A helical leucine, ringed by greasy binder side chains, sits at the heart of this site on an ATP cone domain-containing protein from Pseudomonas syringae group genomosp. 7. Every structure and binding verdict here comes from computation, not experiment.

Target: FERVQLRELMVIKKTGRKVPFNRDKLVRSFEVALRKRPVERDRIERAVSGIVRRLESSGETEISCEQIGLQVLEAMKSLDDVGFVRYAS

Starting minibinder: SEEEEIVELLKELGEKDGDITEEDLERLAKLEGYREFMRKVIRIVREFKKKGISEKEINDFLKAALVIFKIWMLD

Modelled complex:
């Protein structure tokens, strides 16, 4: 298994500063953003794990906040296909 | 402009819940990455409208998206 570990991943802030990636912050982000939506905790954890997996497999050790935001937005769109869009349910 | 429309909608939504302040929106509007993020948000909203998703659920998505952006782009 040759993936970059999360502890080695740095987030580049808009100022150029680098801070360690925080998985718990990402989970918290979804919890706060989706607090009014009926999205199960397991779905949030899987979405977070998917983002982490994509970041680890990219091979890069630094990622911009913008790229993280875009990843989160894409994951929320997928959650929305089940959580926001209740057509089939 | 399209960007201005979204900003006004988000101000109204943020004022209801207090999660996002007008000061936050002013800071967000100054960030270079904000425009790219909002372009993607607008694209998704248009997809949702085509699917017949209600305006209420679209507004919930917009608010959630902006909360995520605030968390990651401001702090």
């Amino acid at each position: 298994f040759e993936r970059v570990q999360l502890r080695e991943l740095m987030v580049i802030k808009k100022t150029g500063r680098k801070v360690p990636f925080n998985r718990d912050k990402l989970v918290r982000s979804f919890e706060v953003a989706l607090r009014k939506r009926p999205v199960e905790r397991d779905r949030i954890e899987r979405a977070v794990s998917g983002i982490v997996r994509r970041l680890e497999s990219s091979g890069e050790t630094e990622i911009s906040c913008e790229q993280i935001g875009l990843q989160v937005l894409e994951a929320m769109k997928s959650l929305d296909d089940v959580g926001f869009v209740r057509y089939a349910s | 402009s399209e960007e201005e429309e979204i900003v006004e909608l988000l101000k109204e939504l943020g004022e209801k819940d207090g999660d996002i302040t007008e000061e936050d929106l002013e800071r967000l509007a100054k960030l270079e990455g904000y425009r790219e993020f909002m372009r993607k948000v607008i694209r998704i909203v248009r997809e949702f409208k085509k699917k017949g998703i209600s305006e209420k659920e679209i507004n919930d998505f917009l608010k959630a998206a902006l909360v995520i952006f605030k968390i990651w782009m401001l702090d």

That leucine is target L73. Binder helices 3 and 4 cover it, with salt bridges around the rim. Each candidate is built on and compared with the reference, the best design so far.

## Candidate 1

Problem: Binder F37 rests on target G69 and L73, E47 and D60 pair with target K77 and R37, and D75 makes a backbone hydrogen bond to target K13. Is the binder improved by F37→Q + E47→M + D60→K + D75→F?

Solution: It appears not; predicted binding is far worse. No reliable pose emerges, but removing acids that face basic residues is plausibly costly.

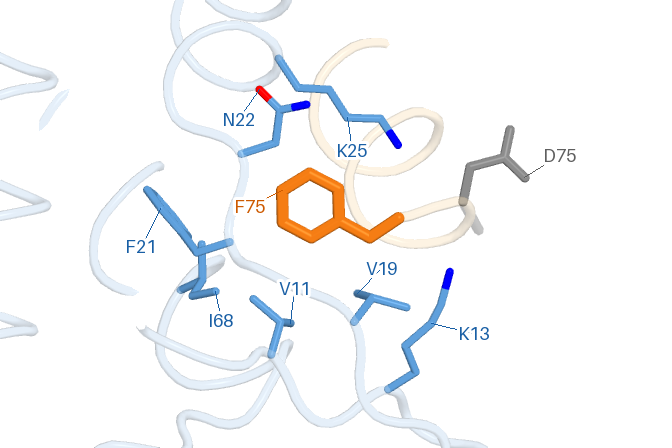
D75→F near target K13, F21 and K25, with the old side chain gray, the new one orange and target residues blue. Throughout, dashed lines are the polar contacts of just the one model drawn; the text follows the consensus of the predictions, so the two can differ.

## Candidate 2

Problem: Binder D17 pairs with target K36, and A64 touches target A33 and M76. Binder W72 contacts target K25, L26, S29 and I68, while M73 meets target C65 and E66. Should we worry about D17→Y + A64→L + W72→T + M73→Q?

Solution: Yes, binding is predicted to worsen. The binder shifts, its Y17 finds no steady partner, and T72 and Q73 only graze the target. Threonine probably cannot fill the space tryptophan leaves.

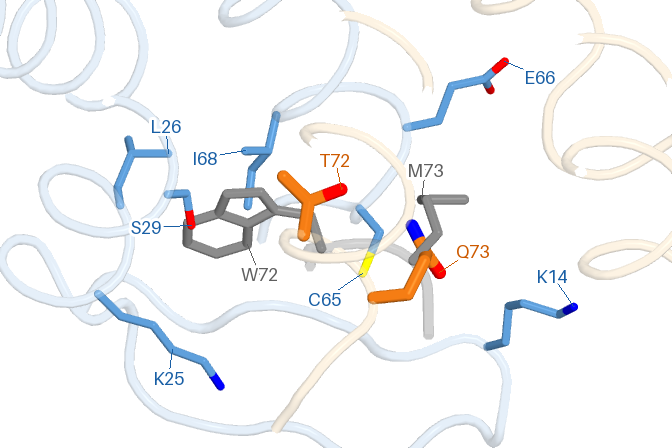
W72→T + M73→Q beside target K25, L26, S29 and C65.

## Candidate 3

Problem: Binder E36 lies near target E66, K51 pairs with target D81, and D75 bonds to target K13. Binder I68 nestles among target S29, A33, V72 and M76. Is E36→Q + K51→S + I68→T + D75→S tighter or looser than the reference?

Solution: Far looser, by prediction, with no dependable pose. A polar threonine in a mostly greasy patch may contribute.

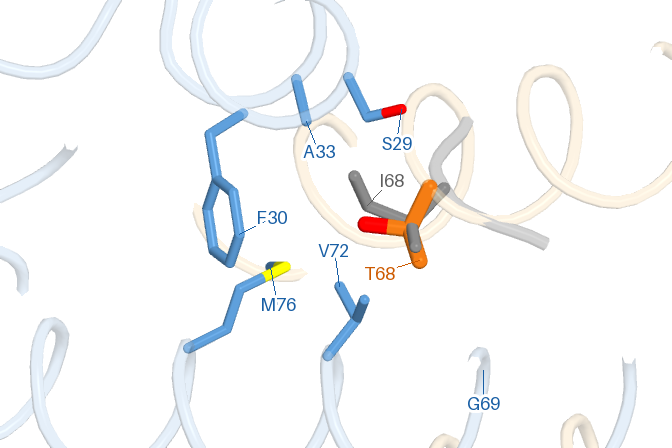
I68→T, laid onto the earlier pose, among target A33, V72 and M76.

## Candidate 4

Problem: Binder loop residue Y34 has no steady partner, while F61, in helix 4, lies against target L73, M76 and F84. Does Y34→I + F61→Y enhance binding?

Solution: Yes, predicted binding improves greatly, and this becomes the reference. Y61 keeps the ring's packing, reaches target K77 and hydrogen-bonds to the backbone of target L73. I34 remains unengaged, so the added hydroxyl is the likelier cause, though it is not tested alone.

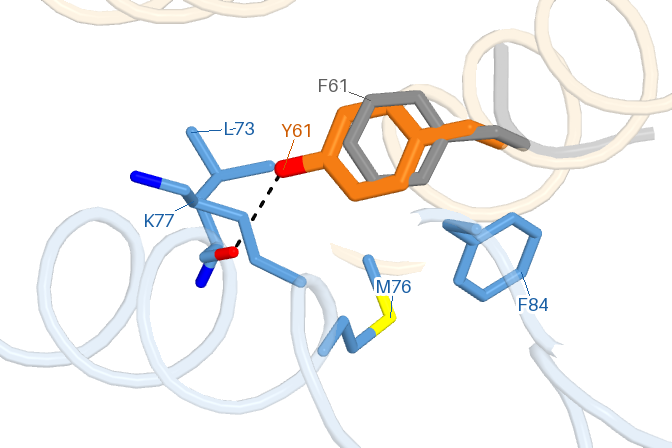
F61→Y against target L73, M76, K77 and F84.

## Candidate 5

Problem: Binder F37 and Y61 cover target L73, while binder A64 and I68 touch target A33 and M76. Is the binder improved by F37→Y + Y61→N + A64→P + I68→L?

Solution: It appears not; modelled binding falls sharply, and the pose is uncertain. Proline may disrupt helix 4, and asparagine lacks the ring that packed at position 61.

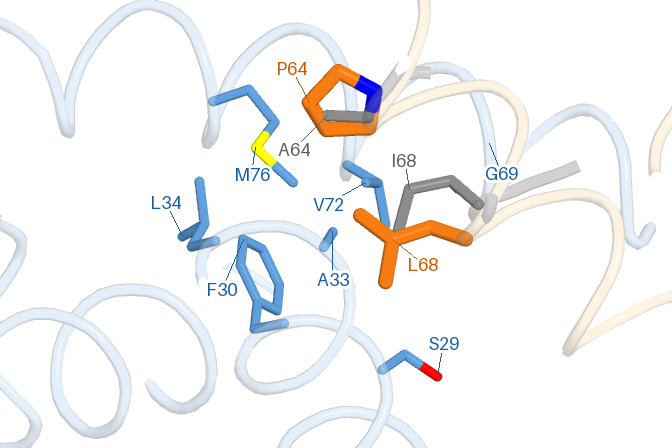
I68→L + A64→P facing target A33, V72 and M76.

## Candidate 6

Problem: Binder E36 touches target E66, binder I68 contacts target S29, A33, V72 and M76, and I71 meets target S29 and V32. Might E36→P + I68→V + I71→F wreck binding?

Solution: No, binding is expected to improve, and all three replacements carry forward. P36 touches target E66 without a like charge, V68 fits against target G69, V72 and M76, and F71 spreads over target K25, R28 and S29. Less repulsion and broader packing may both help.

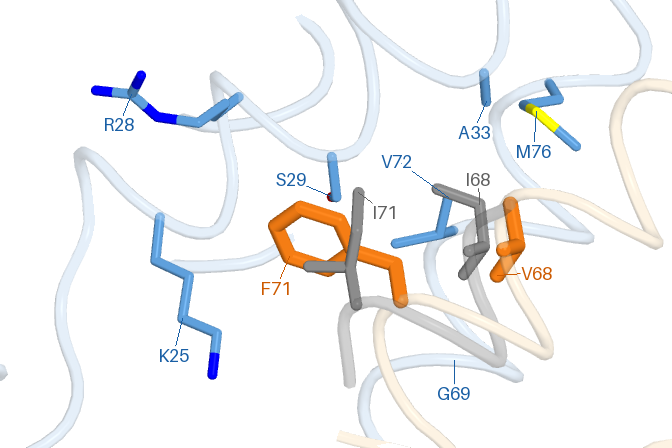
I68→V + I71→F with target K25, R28, S29 and V72.

## Candidate 7

Problem: Binder F48, in helix 3, leans on target K77, F84 and V85, and D60 pairs with target R37. Does F48→Y + D60→N bind more tightly or loosely than the reference?

Solution: More loosely, in the prediction. Y48 hydrogen-bonds to target D80 but leaves F84 and V85, while neutral N60 loses the salt bridge. The new bond apparently cannot repay those losses.

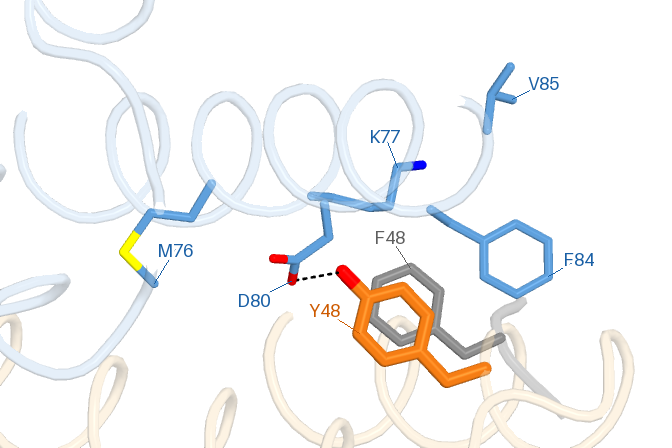
F48→Y near target K77, D80, F84 and V85.

## Candidate 8

Problem: Binder I34 lacks a steady contact, D60 pairs with target R37, and A64 touches target A33 and M76. Does I34→Y + D60→N + A64→G enhance binding?

Solution: No, computed binding is about the same, so the reference stays. Y34 packs against and hydrogen-bonds to target K14, perhaps offsetting the fainter contacts of N60 and G64.

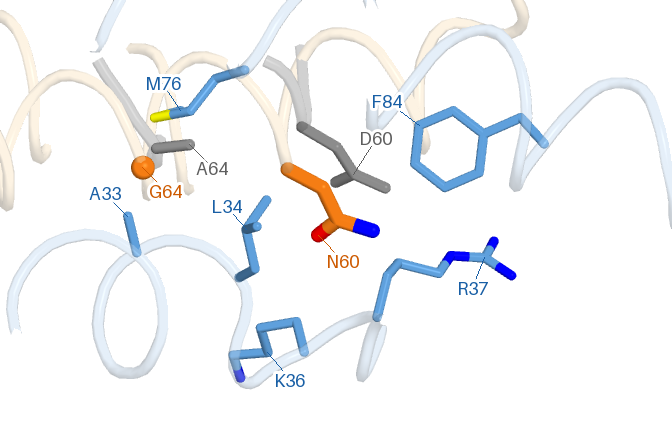
A64→G + D60→N opposite target A33, R37 and M76.

## Candidate 9

Problem: Binder R35 grazes target E66, A65 brushes target L73 and M76, and F71 covers target K25, R28 and S29. Is the binder improved by R35→K + A65→F + F71→Q?

Solution: It appears not; predicted binding is much weaker. F65 reaches target G69 and L73, Q71 trades ring packing for a hydrogen bond to target S29, and the binder moves. Bulk at position 65 may pry it out of place.

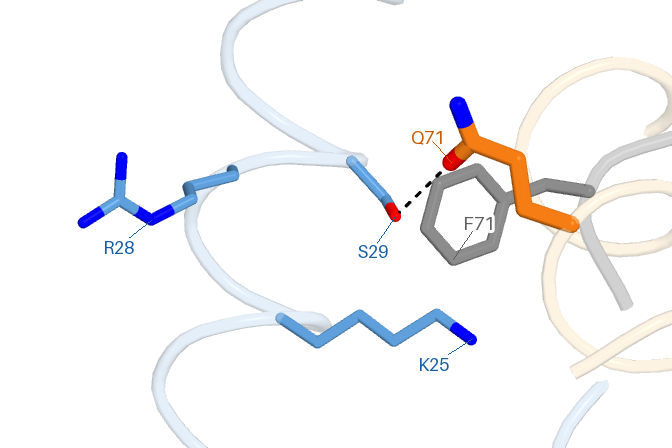
F71→Q beside target K25, R28 and S29.

## Candidate 10

Problem: Binder K40, in helix 3, lies across target L70 and L73 and pairs with target E74, while D60 pairs with target R37. Is K40→L + D60→N cause for concern?

Solution: Yes, binding is predicted to worsen greatly. L40 still covers both leucines, but both salt bridges vanish. Lysine probably suits this spot by offering a greasy stem and a charged tip.

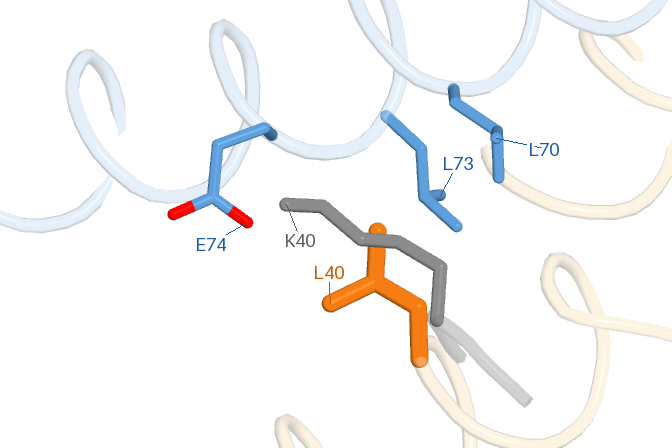
K40→L against target L70, L73 and E74.

## Candidate 11

Problem: Binder F48 contacts target K77, F84 and V85, and A64 meets target A33 and M76. Relative to the reference, is F48→Y + A64→G tighter or looser?

Solution: Looser, as modelled. Both new residues merely skim the target, suggesting that packing is lost with little in return.

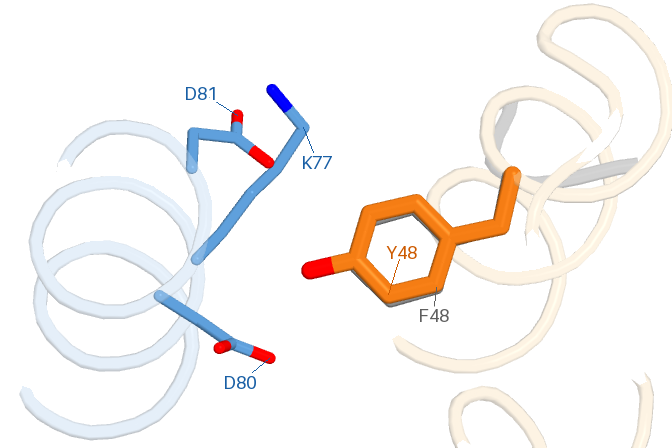
F48→Y near target K77, D80 and D81, with the old binder laid onto the new pose.

## Candidate 12

Problem: Binder E3, E47 and E57 pair with target K14, K77 and R37 respectively, and F48 touches target K77, F84 and V85. Does E3→Q + E47→D + F48→Y + E57→D enhance binding?

Solution: No, it reduces predicted binding. D57 keeps its salt bridge, but neutral Q3 and shorter D47 lose theirs, and Y48 makes only glancing contact. Charge and reach both seem to matter.

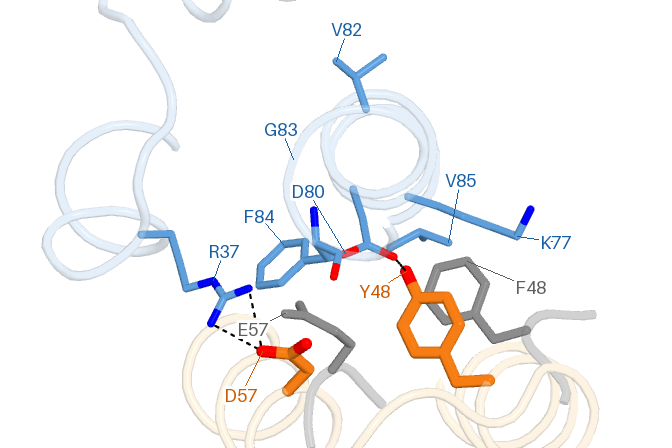
F48→Y + E57→D around target R37, K77 and D80.

## Candidate 13

Problem: Binder K40 spans target L70, L73 and E74, and M73 rests on target E66. Is the binder improved by K40→L + M73→P?

Solution: It appears not; computed binding drops steeply, leaving no trustworthy pose. Leucine cannot pair with target E74, and proline may distort the end of helix 4.

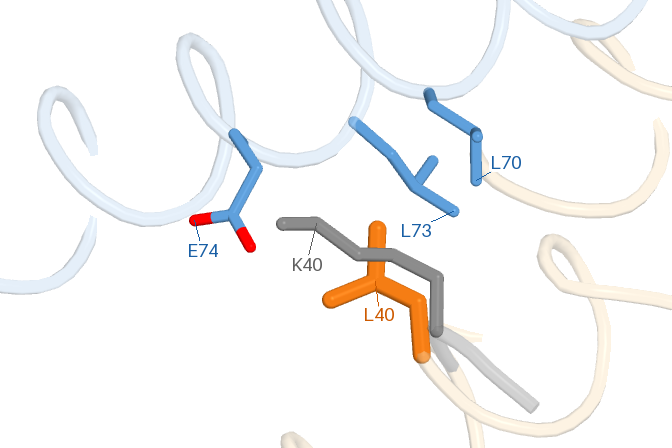
K40→L beside target L70, L73 and E74.

## Candidate 14

Problem: Binder I34 is unengaged, F48 touches target K77, F84 and V85, E57 pairs with target R37, and A64 meets target A33 and M76. Should we fear that I34→Y + F48→Y + E57→Q + A64→G harms binding?

Solution: No, predicted binding improves, making this the reference. Y34 rests on target K14, and Q57 hydrogen-bonds to target R37 and D80, including the latter's backbone. Candidate 11 lacks only these two replacements, so together they account for the turnaround. Glutamine's amide both donates and accepts hydrogen bonds, which probably suits a spot between a base and an acid.

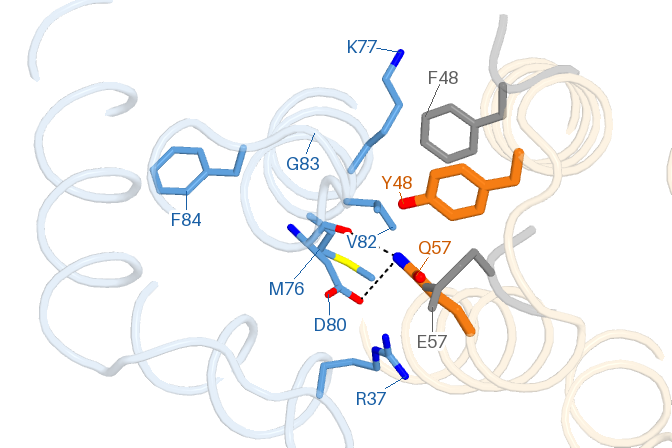
E57→Q + F48→Y with target R37, K77 and D80.

## Candidate 15

Problem: Binder K40 pairs with target E74, Y61 bonds to the backbone of target L73, and G64 skims target A33 and M76. Is K40→Q + Y61→F + G64→A tighter or looser than the reference?

Solution: Looser, by prediction. A64 packs against target A33, but Q40 swaps the salt bridge for hydrogen bonds, and F61 loses the backbone bond. Either loss could be responsible.

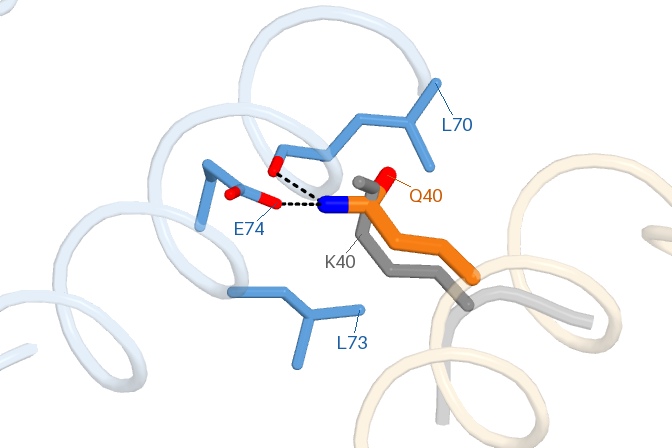
K40→Q facing target L70, L73 and E74.

## Candidate 16

Problem: Binder I44 sits on target L73 and K77, D60 pairs with target R37, and terminal D75 pairs with target K13 and K25. Does I44→L + D60→E + D75→K enhance binding?

Solution: No, it greatly reduces modelled binding. L44 keeps the same partners, but E60 and K75 make only backbone hydrogen bonds. The lost salt bridges, and a lysine placed among lysines, likely explain the drop.

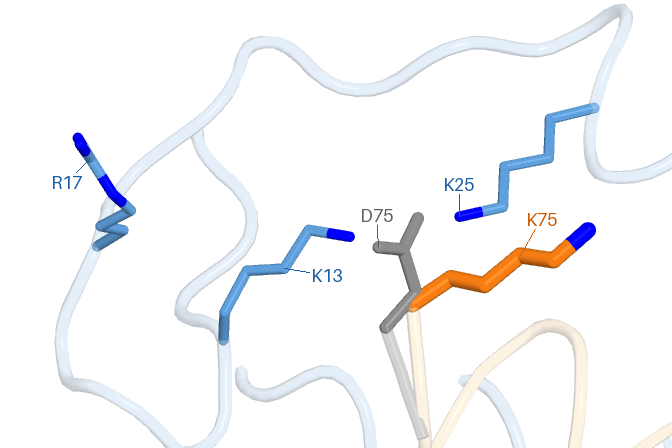
D75→K near target K13, R17 and K25.

## What the target wants

Candidate 14 is the best design, predicted to bind far better than the start: SEEEEIVELLKELGEKDGDITEEDLERLAKLEGYRPFMRKVIRIVREYKKKGISEKQINDYLKGALVVFKFWMLD

It carries E36→P + F48→Y + E57→Q + F61→Y + A64→G + I68→V + I71→F, with binder position 34 restored to tyrosine.

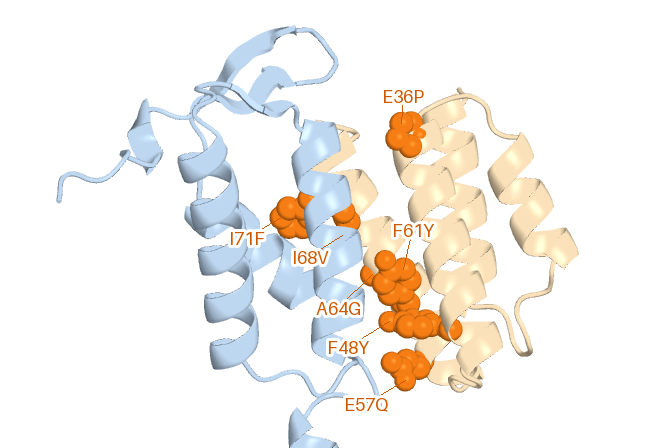
The final complex, with the target pale blue, the binder pale orange and side chains that differ from the start as orange spheres.

The predictions favor a hydrophobic cover for target L73, supplied by binder F37, V41, I44 and V68, with Y61 bonding to its backbone. They also favor large aromatics at binder positions 71 and 72, against target K25 and S29. At the rim they prefer complementary partners: binder K40 for target E74, binder E47, D60 and D75 for target K77, R37 and the K13 and K25 pair, and binder Q57 between target R37 and D80. Binder Y48 and G64 appear acceptable only in the right company.

Because the replacements come in groups, the warnings are inferences: avoid neutralizing binder K40, reversing the rim charges, putting polar side chains at binder positions 68, 71 or 72, crowding positions 64 and 65, or placing proline in helix 4.